# Tuning a minibinder against a Pseudomonas DUF2384 domain-containing protein

Target sequence: MRWVMLPFSNGTIMKLTSDHKTAQMLTRAKQGVLESTRWLSATEIEGLCGVHGKGATDQTSGWLRDGKIFSIHHDGGDYFPSYALDELDGYRPIKAMSDVLRAFGPTKDSWGVACWFVSVNSYLGGKRPQDLLTTHPDQVVAAAYDELQGIPHG

Starting binder sequence: MSEKLKKIMEKFEKQFEKAAENKDLEMVERIVDELEDVMDDIEPEDYIDFFAWLQNFAKRLASLMQKLR

In silico complex, binder last:
């Protein structure tokens, strides 16, 4: 029995058989993620902050390094999700975002995190984490822990 | 998420629970084979939800398989 590397996963756990169908499904899913919310470049975030610039790349690189936000790589650029930015805090990362990323640790790559945020979540009553991060941050953090620290059934 | 996807996920989760309760390595291996087959049945509208679920499910399945070997 054989599997290829799971898309959106860090490390090898189980490999699905690679084929053209799986590649098409993955491409379609990534497009859906990109269309699900506004994705911002570092320069666009600098513009929203309205500050006299430090290099936009230096600020967002620091956030990435400190685990305060995530980005996805697409078409040669890095993009940040608008739902992770707190407009009431000068468009800095929402504090709960770091807690979600900590809950996942190394188990998801950036696309996996993005996919989780846009997906329907049963712990959240069928809502999407990206729609609740600003209004119900503690519930979103709990949903992340529930997914990866849950007590094994059986 | 469609009702079709919900039923697919529920089926796999129940099989996982039974395999874990019974410590049934052969059932775990059959679940893996069935995951490969189900890929053809997933509708495009469900791809995001399916892959989000699959990331978690596949990790739990691999962990159970390793534990039972």
């Amino acid at each position: 029995m054989r599997w290829v590397m799971l898309p959106f996963s860090n490390g090898t756990i189980m490999k699905l058989t690679s084929d053209h169908k799986t590649a098409q499904m993955l491409t379609r899913a990534k497009q859906g993620v990109l269309e699900s919310t506004r994705w911002l470049s570092a320069t666009e975030i600098e513009g929203l902050c309205g500050v006299h610039g430090k290099g936009a790349t230096d600020q967002t690189s620091g956030w990435l390094r400190d685990g305060k936000i995530f980005s996805i790589h697409h078409d040669g650029g890095d993009y940040f999700p608008s739902y992770a930015l707190d407009e009431l805090d000068g468009y800095r990362p929402i504090k709960a975002m770091s807690d979600v990323l900590r809950a996942f640790g190394p188990t998801k790559d950036s696309w996996g995190v993005a996919c989780w945020f846009v997906s329907v979540n049963s712990y959240l009553g069928g809502k999407r984490p990206q729609d609740l991060l600003t209004t119900h941050p503690d519930q979103v953090v709990a949903a992340a822990y529930d997914e990866l620290q849950g007590i094994p059934h059986g | 998420m469609s009702e079709k996807l919900k039923k697919i996920m529920e089926k796999f989760e129940k099989q996982f629970e039974k395999a874990a309760e019974n410590k049934d390595l052969e059932m775990v291996e059959r679940i893996v084979d069935e995951l490969e087959d189900v890929m053809d049945d997933i509708e495009p509208e469900d791809y995001i939800d399916f892959f989000a679920w699959l990331q978690n499910f596949a990790k739990r399945l691999a962990s159970l398989m390793q534990k039972l070997r």

Every structure and every change in binding described here comes from computation, not from experiment.

## The target-facing side of helix 3

Leu54, in the binder's third helix, rests against Leu6 in a target loop. What does Leu54→Met do to the starting design?

Result: The mutant is predicted to bind more weakly, so the starting sequence remains the working design. Met54 only grazes Leu6, and binder Phe51 loses its contact with target Ala29. Leucine's shape probably fits here in a way that hydrophobicity alone cannot match.

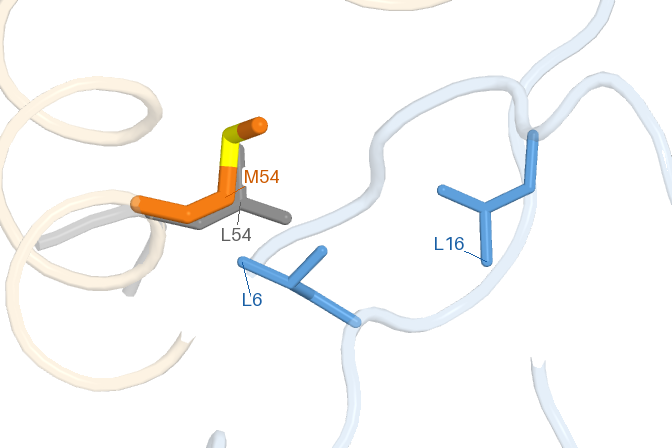
Leu54→Met beside target Leu6 and Leu16, with the old side chain in gray, the new one in orange and target residues in blue. The close-ups each come from a single predicted structure, whose polar contacts are dashed; the discussion ignores those that don't recur across predictions.

Binder Asp49 lies against target Val120 and hydrogen-bonds to its backbone. How does Asp49→Asn, which keeps the size but removes the charge, fare?

Result: Predicted binding is far weaker, and Asp49 stays. The mutant cannot be placed on the target with confidence. The backbone hydrogen bond may depend on a charged carboxylate, a stronger acceptor than an amide.

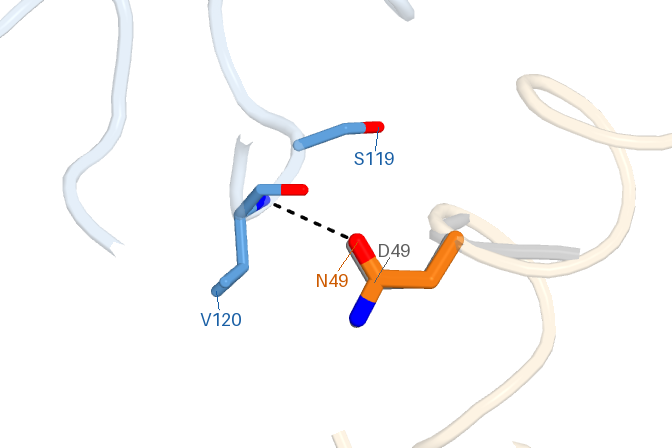
Asp49→Asn with target Ser119 and Val120.

Binder Ala52 makes only glancing contact with target Cys115, Ser119 and Glu147. What happens when Ala52→Leu adds hydrophobic bulk?

Result: This mutant is predicted to bind much more weakly and is dropped. No reliable bound arrangement emerges. Light contact need not mean spare room, and leucine may hold the helix away from the target.

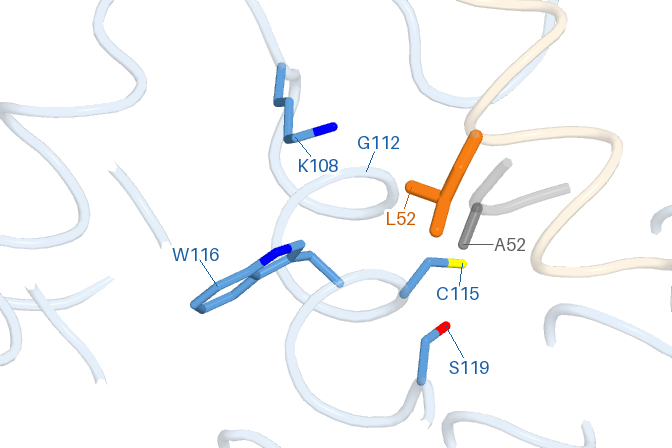
Ala52→Leu among target Lys108, Gly112, Cys115, Trp116 and Ser119.

Binder Phe51 nestles among target Pro7, Phe8, Met25 and Ala29. What comes of exchanging one ring for another with Phe51→His?

Result: The model predicts far weaker binding, so Phe51 is retained. The mutant's position on the target is uncertain. Histidine is smaller and more polar, and burying it among these nonpolar side chains is probably costly.

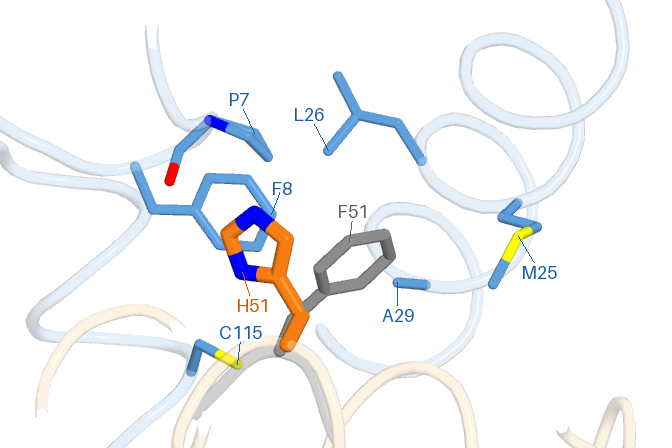
Phe51→His, laid onto the working design's pose, with target Pro7, Phe8, Met25, Leu26, Ala29 and Cys115.

Back at the contact with target Leu6, Leu54→Ile moves the side chain's branch closer to the backbone. Which way does binding go?

Result: The mutant is expected to bind more weakly, and leucine stays. Ile54 hardly reaches Leu6, although binder Met39 gains a contact with target Thr17. As with methionine, similar size seems insufficient without leucine's shape.

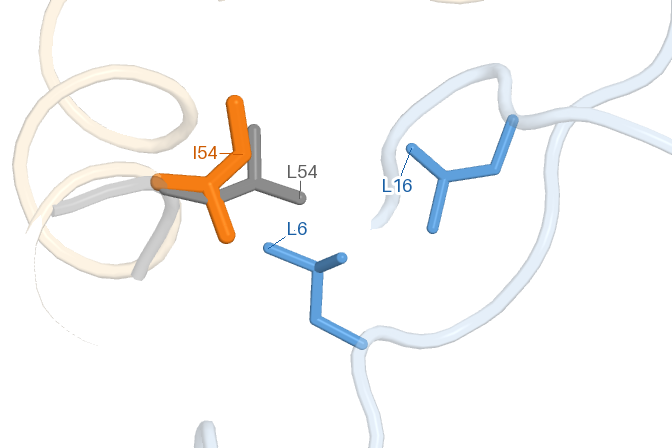
Leu54→Ile with target Leu6 and Leu16.

## Helix 1, the start of helix 3 and the preceding loop

Glu21, in binder helix 1, has no persistent contact with the target. What follows from Glu21→Gly, which removes its side chain?

Result: Predicted binding is essentially unchanged, and the replacement is not kept. Gly21 forms no lasting contact either, which probably explains the indifference.

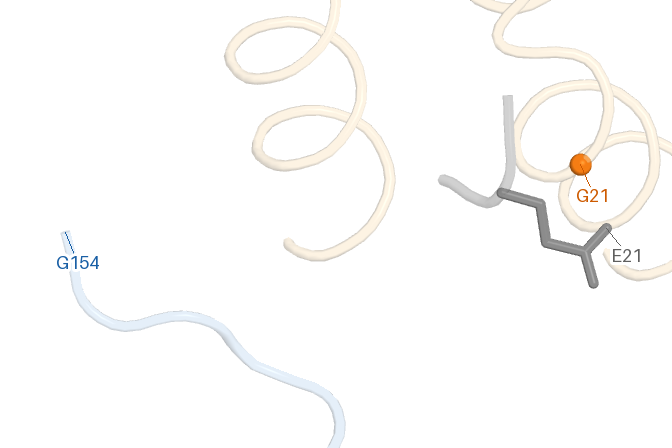
Glu21→Gly, shown with target Gly154.

Tyr47, early in binder helix 3, lies across Met25, Arg28 and Ala29 of a target helix. How does Tyr47→Asp, placing a negative charge near that arginine, turn out?

Result: It is predicted to bind far more weakly and is set aside. The model finds no dependable placement for it. A short carboxylate probably cannot replace the broad packing surface of the ring.

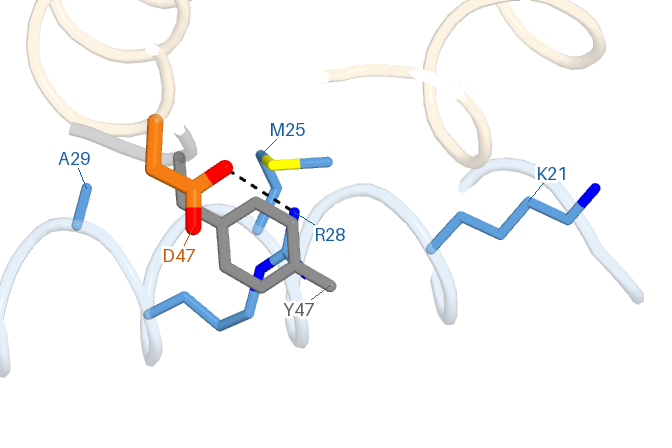
Tyr47→Asp with target Lys21, Met25, Arg28 and Ala29.

Asp49→Glu lengthens the binder side chain that hydrogen-bonds to the backbone of target Val120, while preserving its charge. What does one extra methylene do?

Result: Much weaker binding is predicted, so aspartate remains. The bound arrangement is again uncertain. Together with the asparagine mutant, this suggests that the site needs both aspartate's charge and its short reach.

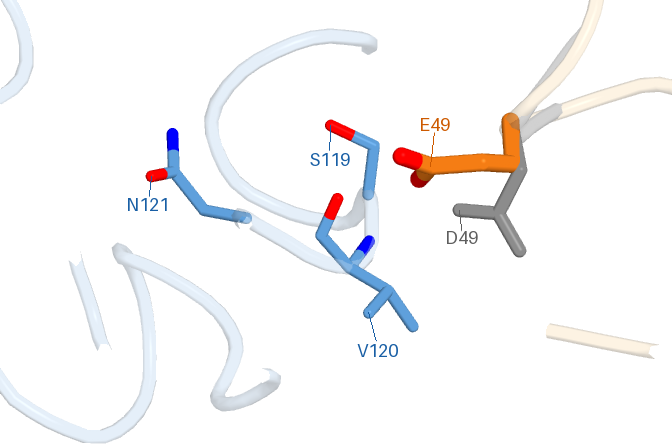
Asp49→Glu, superimposed on the working design's pose, with target Ser119, Val120 and Asn121.

Ile42, in the binder loop between helices 2 and 3, leans on target Met25. What is the effect of swapping isomers with Ile42→Leu?

Result: The mutant is predicted to bind far more weakly, and Ile42 stays. It settles into no convincing position. Isoleucine's branching may help shape the loop, but its contact with Met25 does not readily explain so large a loss.

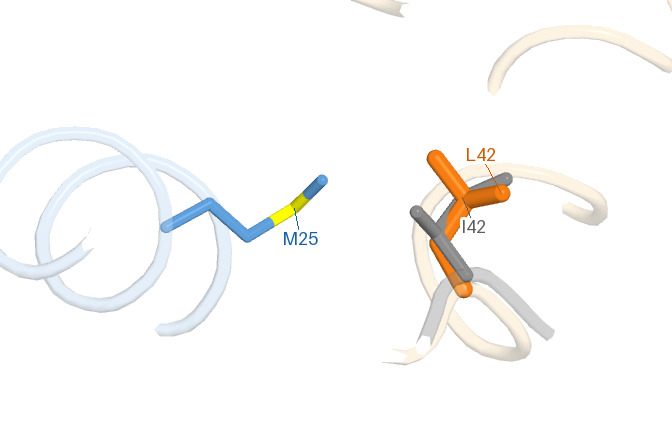
Ile42→Leu beside target Met25.

## Helix 3 opposite target Leu6 and Arg28

Binder Ala58 sets its methyl group against target Leu6. What happens when Ala58→Gly takes that group away?

Result: The mutant is predicted to bind more tightly and becomes the working design. Gly58 just brushes target Leu6 and Met14, so its own contacts do not explain the gain. Although glycine usually destabilizes a helix, losing the methyl may let neighboring surfaces settle together.

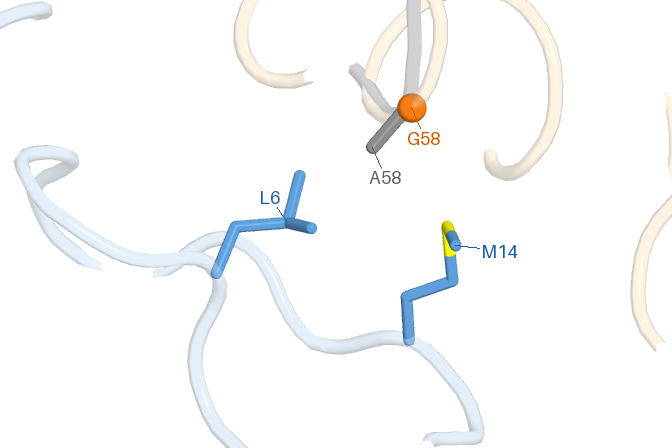
Ala58→Gly with target Leu6 and Met14.

With Gly58 in place, binder Tyr47 still covers target Met25, Arg28 and Ala29. How does Tyr47→Glu, with a longer reach than aspartate, compare with the working design?

Result: Binding is predicted to be far weaker, and tyrosine is kept. Glu47 touches Met25 and Arg28 and forms a salt bridge with the latter, but leaves Ala29. Binder Leu35, Pro44 and Ile48 lose contact with target Met14, Arg28 and Val33, respectively. Both acidic replacements suggest that ring packing matters more here than complementary charge.

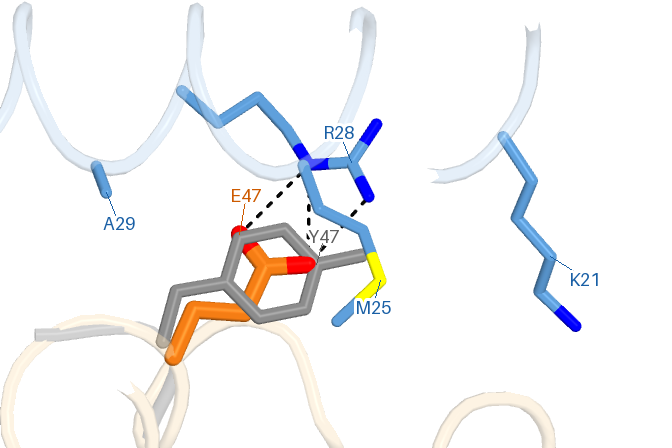
Tyr47→Glu with target Lys21, Met25, Arg28 and Ala29.

Leu54→Phe puts an aromatic ring where the binder's leucine meets target Leu6. What does the larger side chain bring?

Result: This mutant is expected to bind much more weakly and is discarded. Phe54 still contacts Leu6, but the binder shifts. Its Leu35 parts from target Met14, its Phe51 from target Phe8, and its Asn56 loses a hydrogen bond to the backbone of target Glu147. The ring apparently fits only at the expense of other contacts.

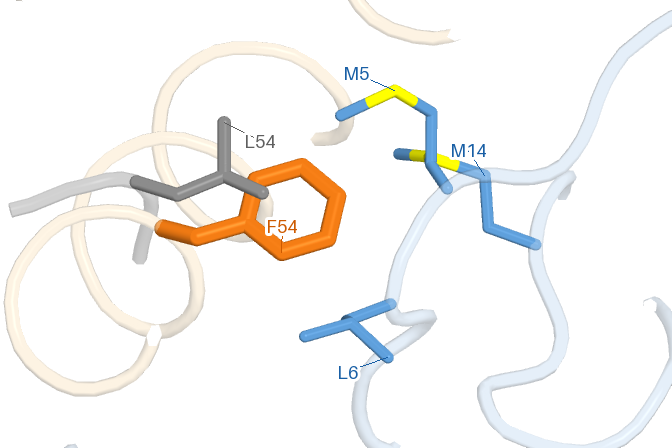
Leu54→Phe with target Met5, Leu6 and Met14.

In the working design, Lys59 touches target Thr12 and Ile151 and hydrogen-bonds to the backbone of target Thr107. What does the nonpolar replacement Lys59→Leu do?

Result: Tighter binding is predicted, and Leu59 joins Gly58 in the working design. It trades lysine's contacts for target Leu6. Binder Leu54 now reaches target Pro7, and binder Gln55 hydrogen-bonds to the backbone of target Gly112, while binder Leu35 and Pro44 lose target Met14 and Arg28. Better coverage of the hydrophobic loop plausibly outweighs the losses.

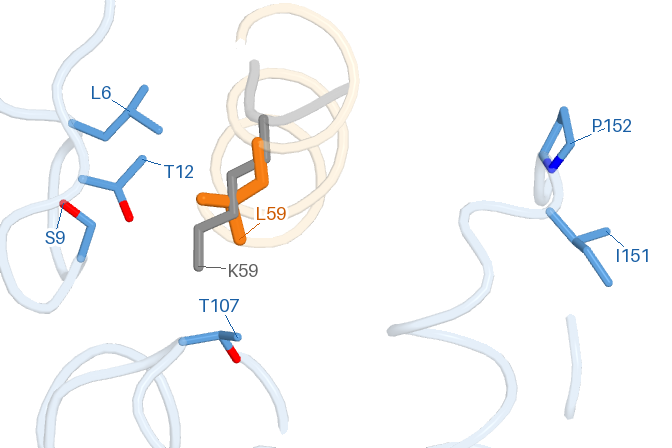
Lys59→Leu with target Leu6, Ser9, Thr12, Thr107, Ile151 and Pro152.

## Helix 3 near target Ser119 and Glu147

Binder Ala52 still skims target Cys115, Ser119 and Glu147. How does Ala52→Thr, adding a hydroxyl and a methyl, affect binding?

Result: The mutant is predicted to bind more weakly, so alanine stays. Thr52 hydrogen-bonds to Ser119 and the Cys115 backbone, and presses against target Trp116 and Ser119. Binder Ile48 trades Ser119 for Cys115, and binder Gln55 gains hydrogen bonds to target Lys108 and the Thr107 backbone. However, binder Leu54 and Gln55 lose target Pro7 and Phe8. As with leucine, extra bulk may disturb the helix's seating, a cost that new hydrogen bonds need not repay.

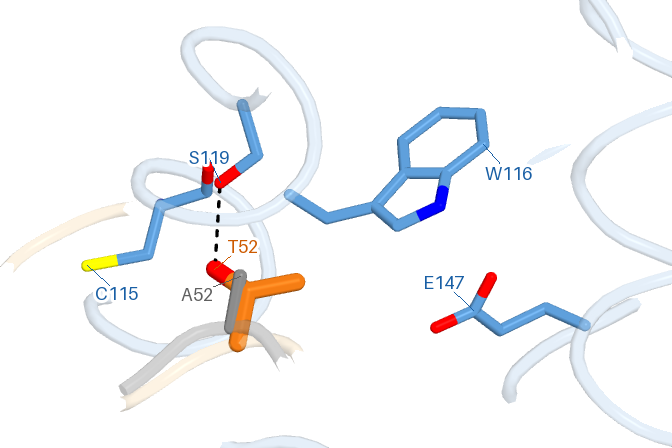
Ala52→Thr with target Cys115, Trp116, Ser119 and Glu147.

Binder Ile48 sits among target Ala29, Gly32, Val33, Val118 and Ser119. What happens when Ile48→Gly removes its side chain?

Result: Far weaker binding is predicted, and Ile48 is retained. The model cannot confidently position the mutant. Glycine probably leaves a largely hydrophobic pocket empty and may also loosen the helix.

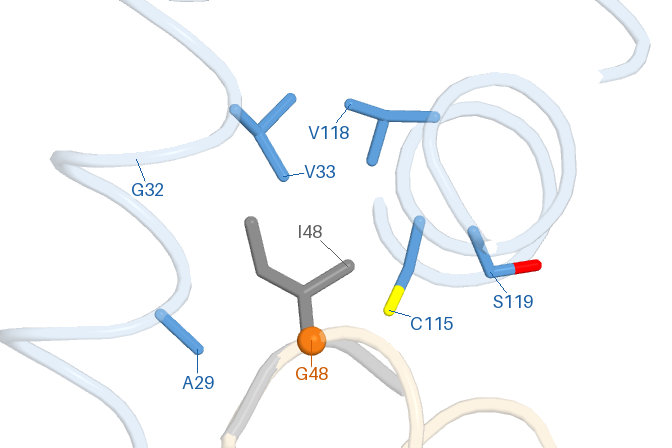
Ile48→Gly, overlaid on the working design's pose, with target Ala29, Gly32, Val33, Cys115, Val118 and Ser119.

Binder Asn56 rests on target Glu147 and hydrogen-bonds to its backbone. What does Asn56→Arg do by bringing a positive charge near this acid?

Result: The mutant is predicted to bind about as tightly as the working design, which keeps Asn56. Arg56 preserves both interactions and adds a hydrogen bond to the backbone of target Gln149, but no salt bridge appears. Binder Gln55 gains a hydrogen bond to target Lys108 while leaving target Phe8, and binder Arg60 loses target Gly150. The gains and losses may simply cancel.

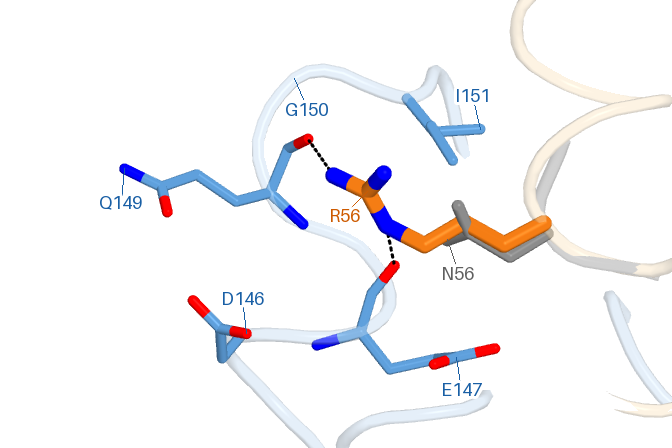
Asn56→Arg with target Asp146, Glu147, Gln149, Gly150 and Ile151.

## The whole interface

The best design carries Ala58→Gly and Lys59→Leu. It is predicted to bind far more tightly than the starting binder, and its interface is modelled with confidence.

Final binder sequence: MSEKLKKIMEKFEKQFEKAAENKDLEMVERIVDELEDVMDDIEPEDYIDFFAWLQNFGLRLASLMQKLR

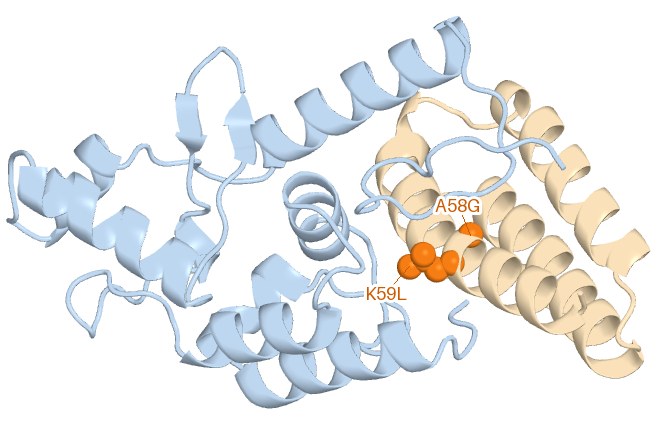
The final complex, with the target in pale blue, the binder in pale orange and the Ala58→Gly and Lys59→Leu replacements as orange spheres.

The predictions favor an interface carried mainly by binder helix 3. They call for an aromatic Tyr47 across target Met25, Arg28 and Ala29, a branched hydrophobic Ile48 between target Val33 and Val118, and a nonpolar Phe51 ring against target Pro7, Phe8 and Met25. Binder position 49 needs aspartate's short, charged side chain at the backbone of target Val120. Exact shape also appears to matter at binder Ile42 and Leu54, where even conservative replacements weaken predicted binding.

Small side chains are favored at binder positions 52 and 58, alanine and glycine respectively. With Gly58 present, leucine is favored over lysine at position 59, against target Leu6. Binder positions 21 and 56 tolerate the replacements tried without benefit. The predictions argue against adding bulk at 52 or 54, emptying position 48, or exchanging the rings at 47 and 51 for acidic or more polar groups. A new salt bridge or hydrogen bond is not favored for its own sake when it disturbs this central packing.